Client: The target is peptide-methionine (R)-S-oxide reductase, from Amniota, an enzyme that repairs oxidized methionine in proteins. The binder is a 67-residue minibinder.
Target sequence: MSPRRTLPRPLSLCLCLCLAAALGSAQSGSCRDKKNCKVVFSQQELRKRLTPLQYHVTQEKGTESAFEGEYTHHKDPGIYKCVVCGTPLFKSETKFDSGSGWPSFHDVISSEAITFTDDFSYGMHRVETSCSQCGAHLGHIFDDGPRPTGKRYCINSAALSFTPADSSGAAEGGSGVASPAQADKAEL
Starting binder sequence: MLELKIYYKGELVMNKFLKDEEEVLKYLSRQMMDIDEYELKEMYEKDGKYKIILQKGNVKIVIKKIQ

Predicted complex (target, then binder):
């Protein structure tokens, strides 16, 4: 009589069940769900203009693979913008190394740039971030960020484009004068 | 006690010891690592210990319960 094969049954079956339960309700208050976005593009146009990964992230609330994003370790001065509509989202000065495998920012360029939506995927409460103008999914916000804000905007590189600071190069490299380190909330 | 290891292209990029499965899920959630997007590569349990290997592209997550 052959011994029955016993399937592994770890106490981590809770992890597997959490995966199944995570099919539950991600709730979105994004402008796309409310049908009141200020900037609207057809899905046909977006499929032509965006890469498959950019489309998946911004339009289907996907998450790019950790550590693979173009901006994960990017440190150039400038402005990160919504890849879909070009809305300024983050200044390079607010970017920091979180060790998370995604670009992270401790503050947004303007309080009106991003919409927050409760997300209960995986049985855990998270807060989704989306572009306020076009509704593109960006990532999530967490309360484990550095001072001064205590916030960590954890953002998919595929949701961002980057405009370098003034293309005049390193003209200010030898100034030595500390610029005022105040957060700039003005949209560009 | 659980040991969480994350590998990128075969290199260890994160190693954490966490109290229980809830803390592992919470940690992964804060890293935007949505487990349902990962393929289960290996699952083994014996004597209350277990090891789980999940993979998505070049990222591998290893969760090991140590008594």
What does the site look like?

Consultant: These structures and outcomes are computed, not measured: they come from a model's score for the interface, and whether any design really binds is unknown. In the starting model, the binder's first helix and the loop after it cover much of the site. Binder M32 sits among the target's T63, W102, G139, H140, F142 and C154. Nearby, binder R30 forms a salt bridge with target D144, and binder D34 forms one with target R126. Binder Y8 and V13, on the first two strands, lie against target F67. The binder's third strand faces the target's N-terminal stretch, around R9 and P10.

Client: Start with Q31R, on helix 1. How does that variant compare with the starting design?

Consultant: It is superior by the score, so Q31R becomes the baseline. Q31 rests on target S100. R31 keeps that contact, and its backbone gains a hydrogen bond to target W102. The binder also shifts, so the mutation's direct share is uncertain, but a longer, charged side chain plausibly suits this polar edge better.

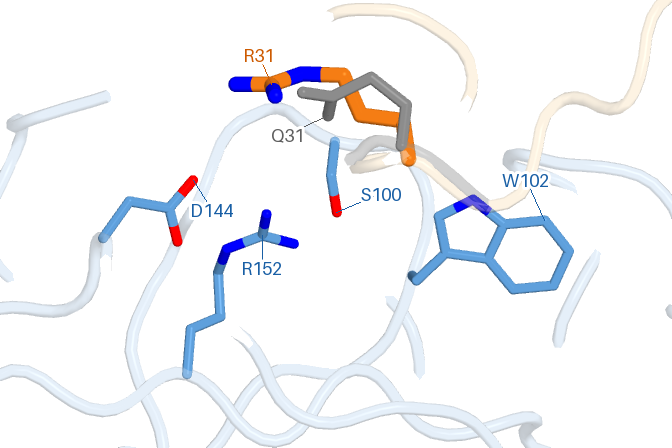
Q31R, with the old side chain in gray, the new one in orange and target residues S100, W102, D144 and R152 in blue. Each close-up shows one of several predicted models, with close polar atoms joined by dashes; the text counts only contacts that most of the models share.

Client: Next, L40P, on strand 3 of the binder.

Consultant: Predicted affinity is essentially unchanged, and the baseline stays. L40 only grazes target R4 and L7, and P40 has no lasting contact with the target. A side chain that contributes so little can probably be swapped at little cost.

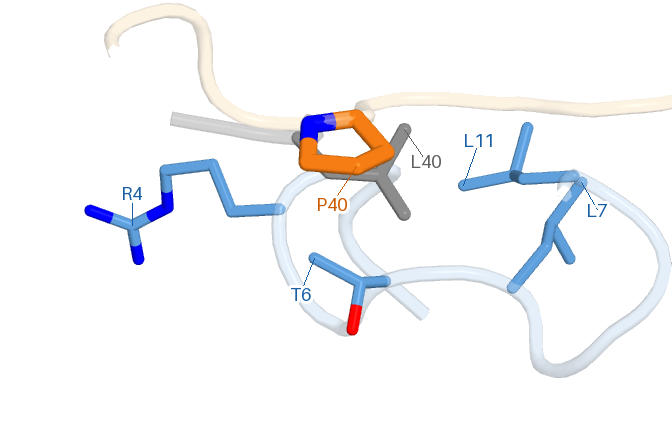
L40P, with target residues R4, T6, L7 and L11.

Client: What about Y8K, on strand 1?

Consultant: This variant is predicted to bind far worse, so Y8 stays. Tyrosine lies against target F67 and E68; with lysine, the model no longer settles on a reliable binding arrangement. Lysine could in principle attract E68, but it has no aromatic ring to offer F67, which may matter more.

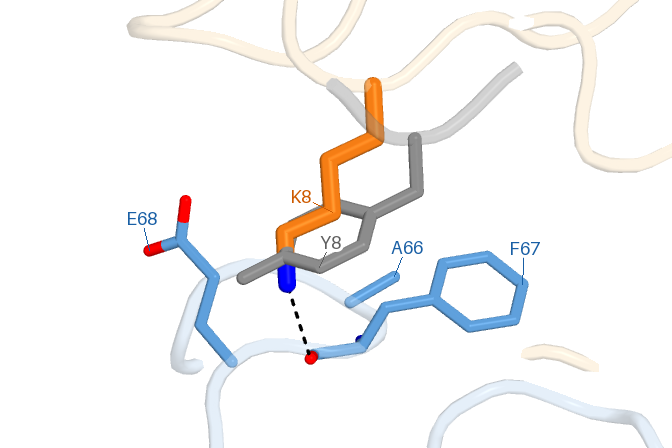
Y8K, with target residues A66, F67 and E68.

Client: M32G removes a whole side chain from the loop after helix 1. What happens?

Consultant: By the score it is far inferior, and M32 is kept. Methionine touches target T63, W102, G139, H140 and C154. Glycine has no side chain to replace any of that, and the predicted complex loses its definition. The likely reason is the lost bulk and hydrophobic surface.

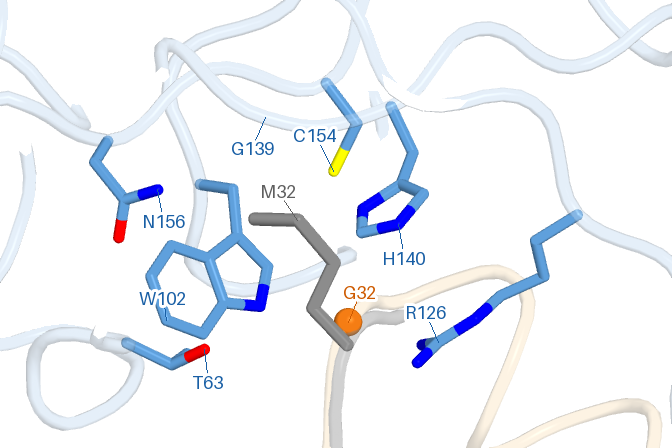
M32G, laid onto the earlier design's pose, with target residues T63, W102, R126, G139, H140, C154 and N156.

Client: Now a double variant, V13I+E45K, on strands 2 and 3.

Consultant: Predicted affinity is lower, and neither mutation is carried forward. I13 still meets target F67, as V13 does, and residue 45 has no stable contact before or after. The contacts therefore don't explain the drop. Lysine may be unwelcome near the arginines in the target's N-terminal stretch, but the two mutations were not separated.

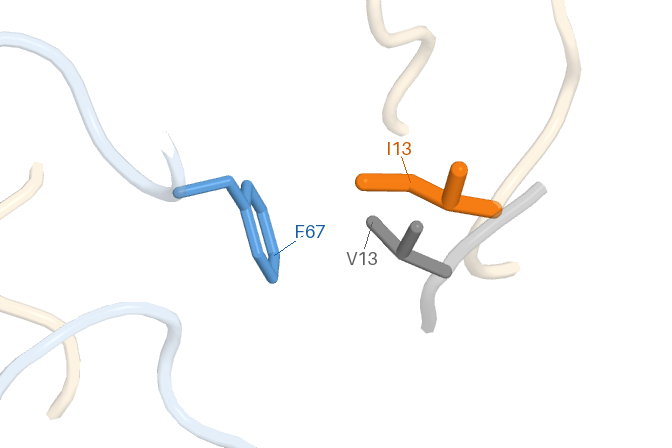
V13I from the V13I+E45K variant, with target residue F67.

Client: S29I puts a greasy side chain on helix 1. Does it help?

Consultant: It makes no real difference by the score, so S29 remains in the baseline. The backbone hydrogen bond from residue 29 to target R126 survives, and isoleucine adds contact with target Y122, M124 and R126. Binder D36 also gains a hydrogen bond to Y122. Why these additions bring no predicted benefit isn't clear from the contacts.

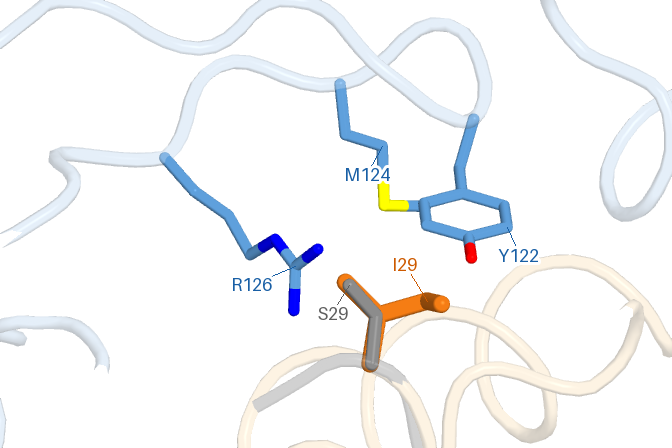
S29I, with target residues Y122, M124 and R126.

Client: M33Y is next door to M32, in the same loop.

Consultant: This one is predicted to bind better, and the baseline now carries M33Y along with Q31R. M33 has only weak contact with target A66, F67 and S100, whereas Y33 settles firmly against A66 and W102. Binder D34 also gains a hydrogen bond to target T63 as the binder shifts. A broad aromatic side chain probably makes fuller use of this surface.

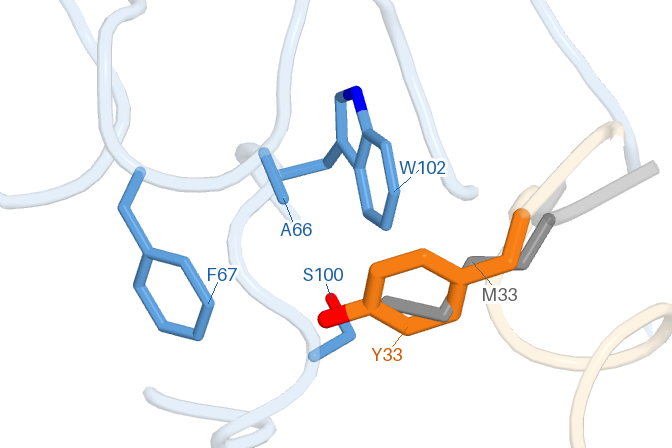
M33Y, with target residues A66, F67, S100 and W102.

Client: Then R30V+L40Y, one mutation on helix 1 and one on strand 3.

Consultant: The pair is inferior by the score and is dropped. R30 reaches target F142, forms salt bridges with D143 and D144, and hydrogen-bonds to R152 through its backbone. V30 keeps the F142 contact and the backbone bond but cannot form the salt bridges. Y40 loses L40's contact with target R5. The missing charge is a plausible cause, though the pair doesn't isolate it.

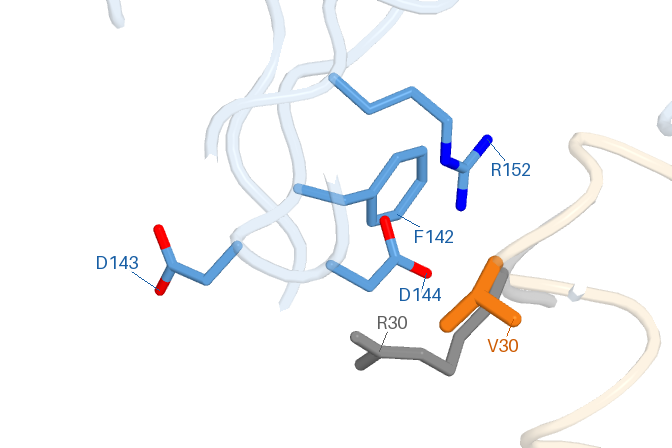
R30V from the R30V+L40Y variant, with target residues F142, D143, D144 and R152.

Client: R30Y+K56S changes position 30 again, this time with a strand 4 mutation.

Consultant: It scores about level with the baseline, which stands. Y30 also gives up the salt bridges, but it touches target M124 as well as F142 and keeps the backbone bond to R152. K56's side chain hydrogen-bonds to the backbone of target T63; S56 bonds to S65 instead. Tyrosine's size may offset the lost charge, although K56S could be compensating too.

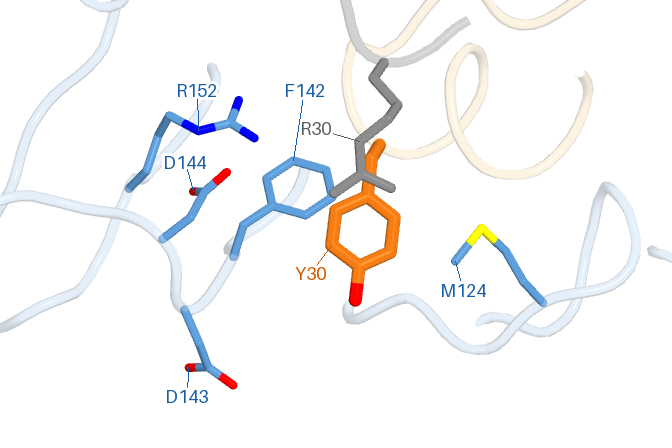
R30Y from the R30Y+K56S variant, with target residues M124, F142, D143, D144 and R152.

Client: Back to position 40, with L40V alone.

Consultant: No meaningful change is predicted, so L40 stays for now. Leucine's contact with target R5 disappears, and valine makes no stable one. As with L40P, the score seems largely indifferent to this side chain, probably because it sits at the margin of the interface.

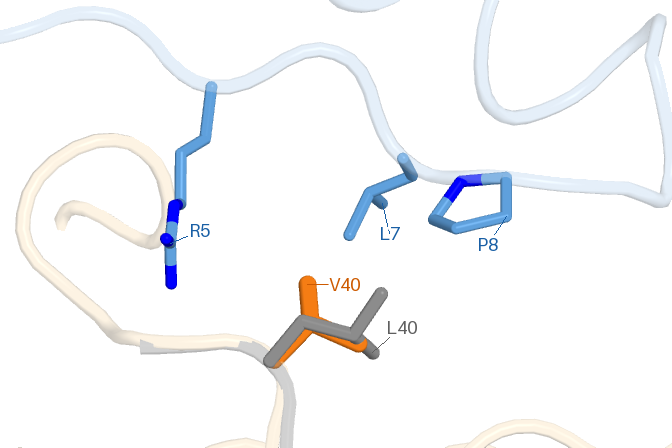
L40V, with the old binder laid onto the new pose and target residues R5, L7 and P8.

Client: Y8E tries the opposite charge to Y8K.

Consultant: It too is predicted to bind far worse, and Y8 stays. The tyrosine's contacts with target F67 and E68 are again replaced by an ill-defined complex. Glutamate would face a like charge at E68, but lysine fails there as well, so losing the aromatic ring is the simpler shared explanation.

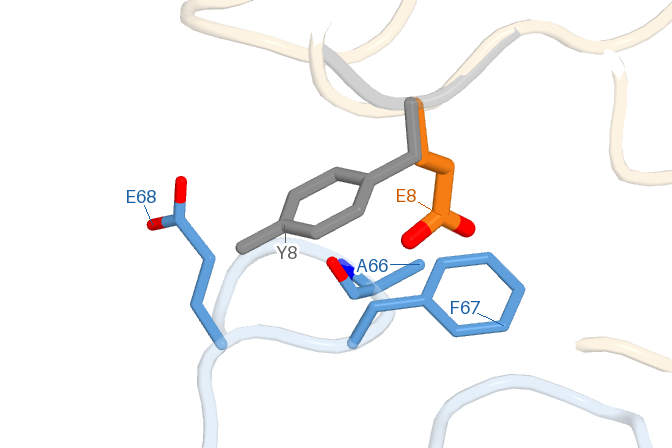
Y8E, laid onto the earlier design's pose, with target residues A66, F67 and E68.

Client: What does L40I+K56H do, on strands 3 and 4?

Consultant: It is far superior by the score, and both mutations join Q31R and M33Y in the baseline. H56 trades K56's bond to the T63 backbone for contact with target E64 and S65, plus a backbone hydrogen bond to S65. I40 only brushes C14. The binder shifts, bringing its L25 and I35 against target L17, while R30 loses its salt bridge with D143. Histidine's polar ring may suit E64 and S65, but the variant doesn't separate it from L40I.

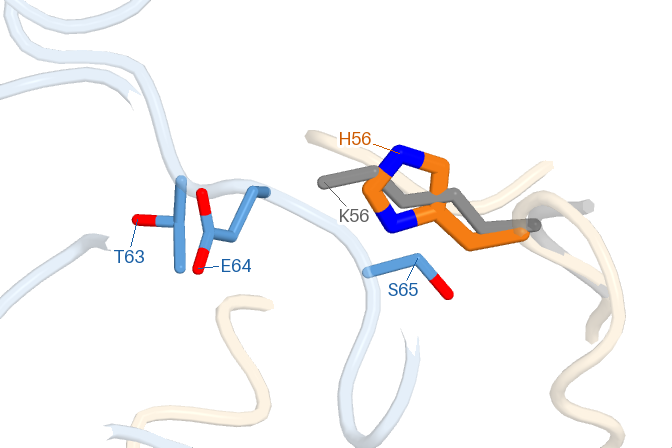
K56H from the L40I+K56H variant, with the old binder laid onto the new pose and target residues T63, E64 and S65.

Client: M32G returns, now with Y33I.

Consultant: Predicted affinity is far lower, and both original residues are kept. M32's contacts with target T63, W102, G139, F142 and C154, and Y33's with A66 and W102, give way to an unreliable model. M32G alone did the same earlier, so it could account for the fall; what Y33I adds can't be told.

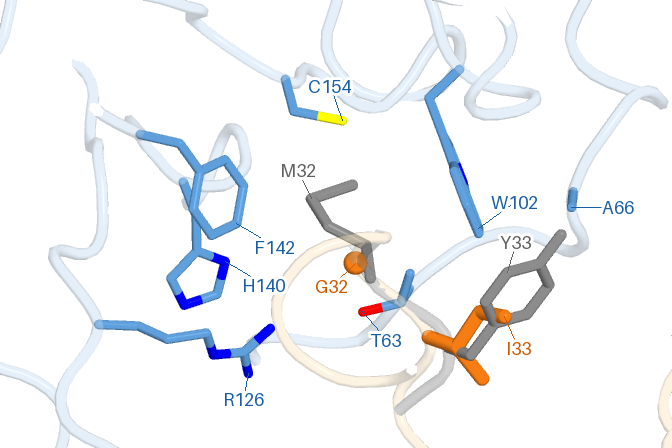
M32G+Y33I, laid onto the earlier design's pose, with target residues T63, A66, W102, R126, H140, F142 and C154.

Client: E22Y, on helix 1?

Consultant: The score hardly moves, and E22 stays. E22 has no stable target contact, while Y22 reaches target M124. Elsewhere, binder I35 loses L17, and binder M43 and E45 lose P10. Those losses may cancel the gain.

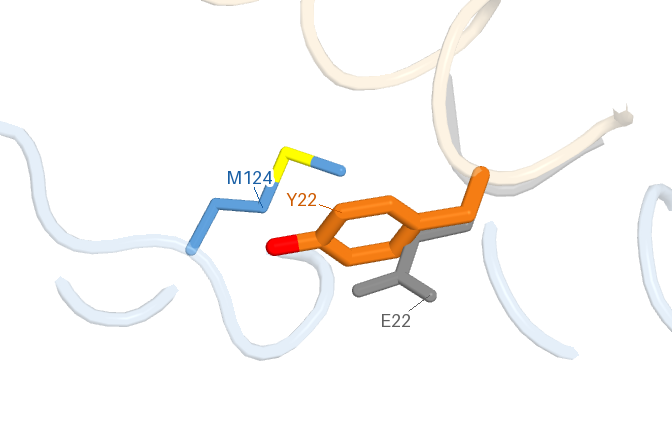
E22Y, with target residue M124.

Client: And Y50Q, on strand 4?

Consultant: It is predicted to bind about as well as the baseline, which is unchanged. Y50 lies against target R9, P10 and L13; Q50 makes only slight contact with R9 and L11. Binder R30 regains its salt bridge with D143, which may make up for the loss.

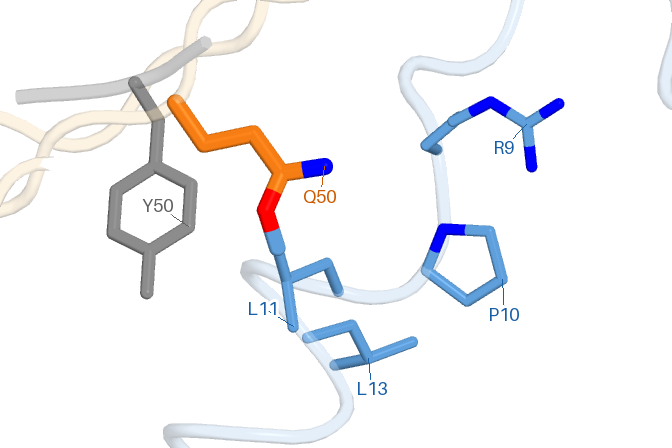
Y50Q, with target residues R9, P10, L11 and L13.

Client: E21P+Y44F pairs a helix 1 mutation with one on strand 3.

Consultant: The pair is far inferior by the score, and neither is kept. E21 touches target L13 and Y44 only skims P10; in the variant, neither position can be placed reliably. Proline tends to disrupt helices, whereas Y44F is a mild change, so E21P is the likelier culprit, though this is unproven.

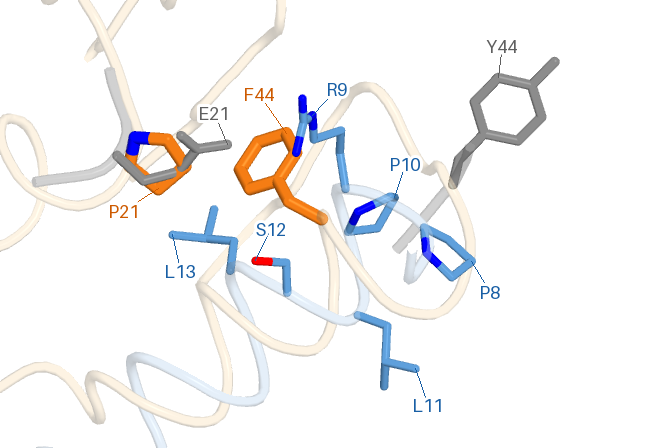
E21P+Y44F, laid onto the earlier design's pose, with target residues P8, R9, P10, L11, S12 and L13.

Client: Finally, R31L, at the position that opened the series.

Consultant: It is predicted to bind worse, so R31 stays. R31 has light contact with target S100 and W102, while L31 turns to target L188. Binder Y33 gains a hydrogen bond to the S100 backbone, but M32 loses T63 and G139, and I35 loses L17. Leucine lacks arginine's charge and polarity, which may matter at this edge.

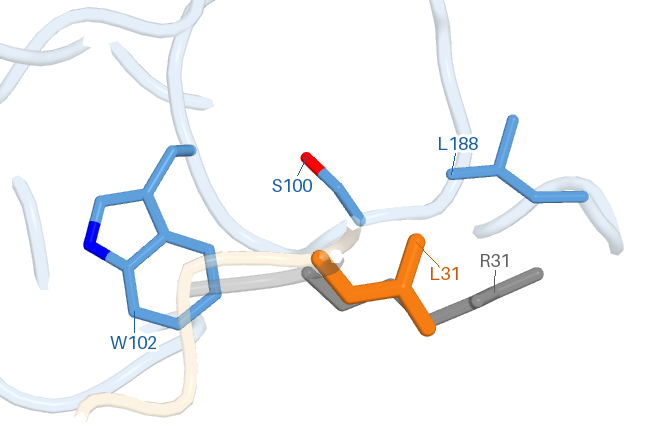
R31L, with target residues S100, W102 and L188.

Client: Which design stands at the end?

Consultant: The one carrying Q31R, M33Y, L40I and K56H, which is predicted to bind far better than the starting design.
Final binder sequence: MLELKIYYKGELVMNKFLKDEEEVLKYLSRRMYDIDEYEIKEMYEKDGKYKIILQHGNVKIVIKKIQ

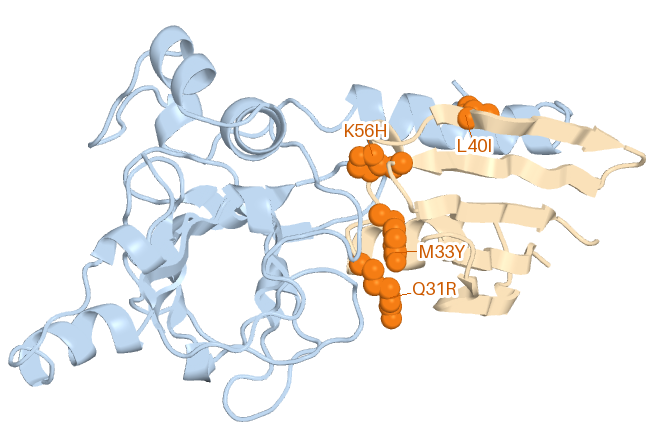
The whole final complex, with the target in pale blue, the binder in pale orange and the side chains that differ from the start as orange spheres.

Client: So what does this target want from a binder?

Consultant: The predictions favor an aromatic side chain at position 8, against target F67 and E68; both charged replacements fail badly. Position 32 needs bulk and hydrophobic surface among T63, W102, F142 and C154, so glycine is to be avoided. At 33, tyrosine is favored over methionine, against A66 and W102. At 31, arginine is favored over both glutamine and leucine.

Other lessons are less certain. Histidine at 56 looks promising beside E64 and S65, but it was only tried with L40I. At 30, a large side chain that reaches F142 seems sensible: arginine and tyrosine hold up, while valine does worse, though both replacements came in pairs. Proline at 21 is best avoided, as is lysine at 45, again on paired evidence. Single mutations at 22, 29, 40 and 50 change little, so those positions look tolerant. Binder D34, with its salt bridge to target R126, is worth preserving on its contacts alone, since no variant tests it.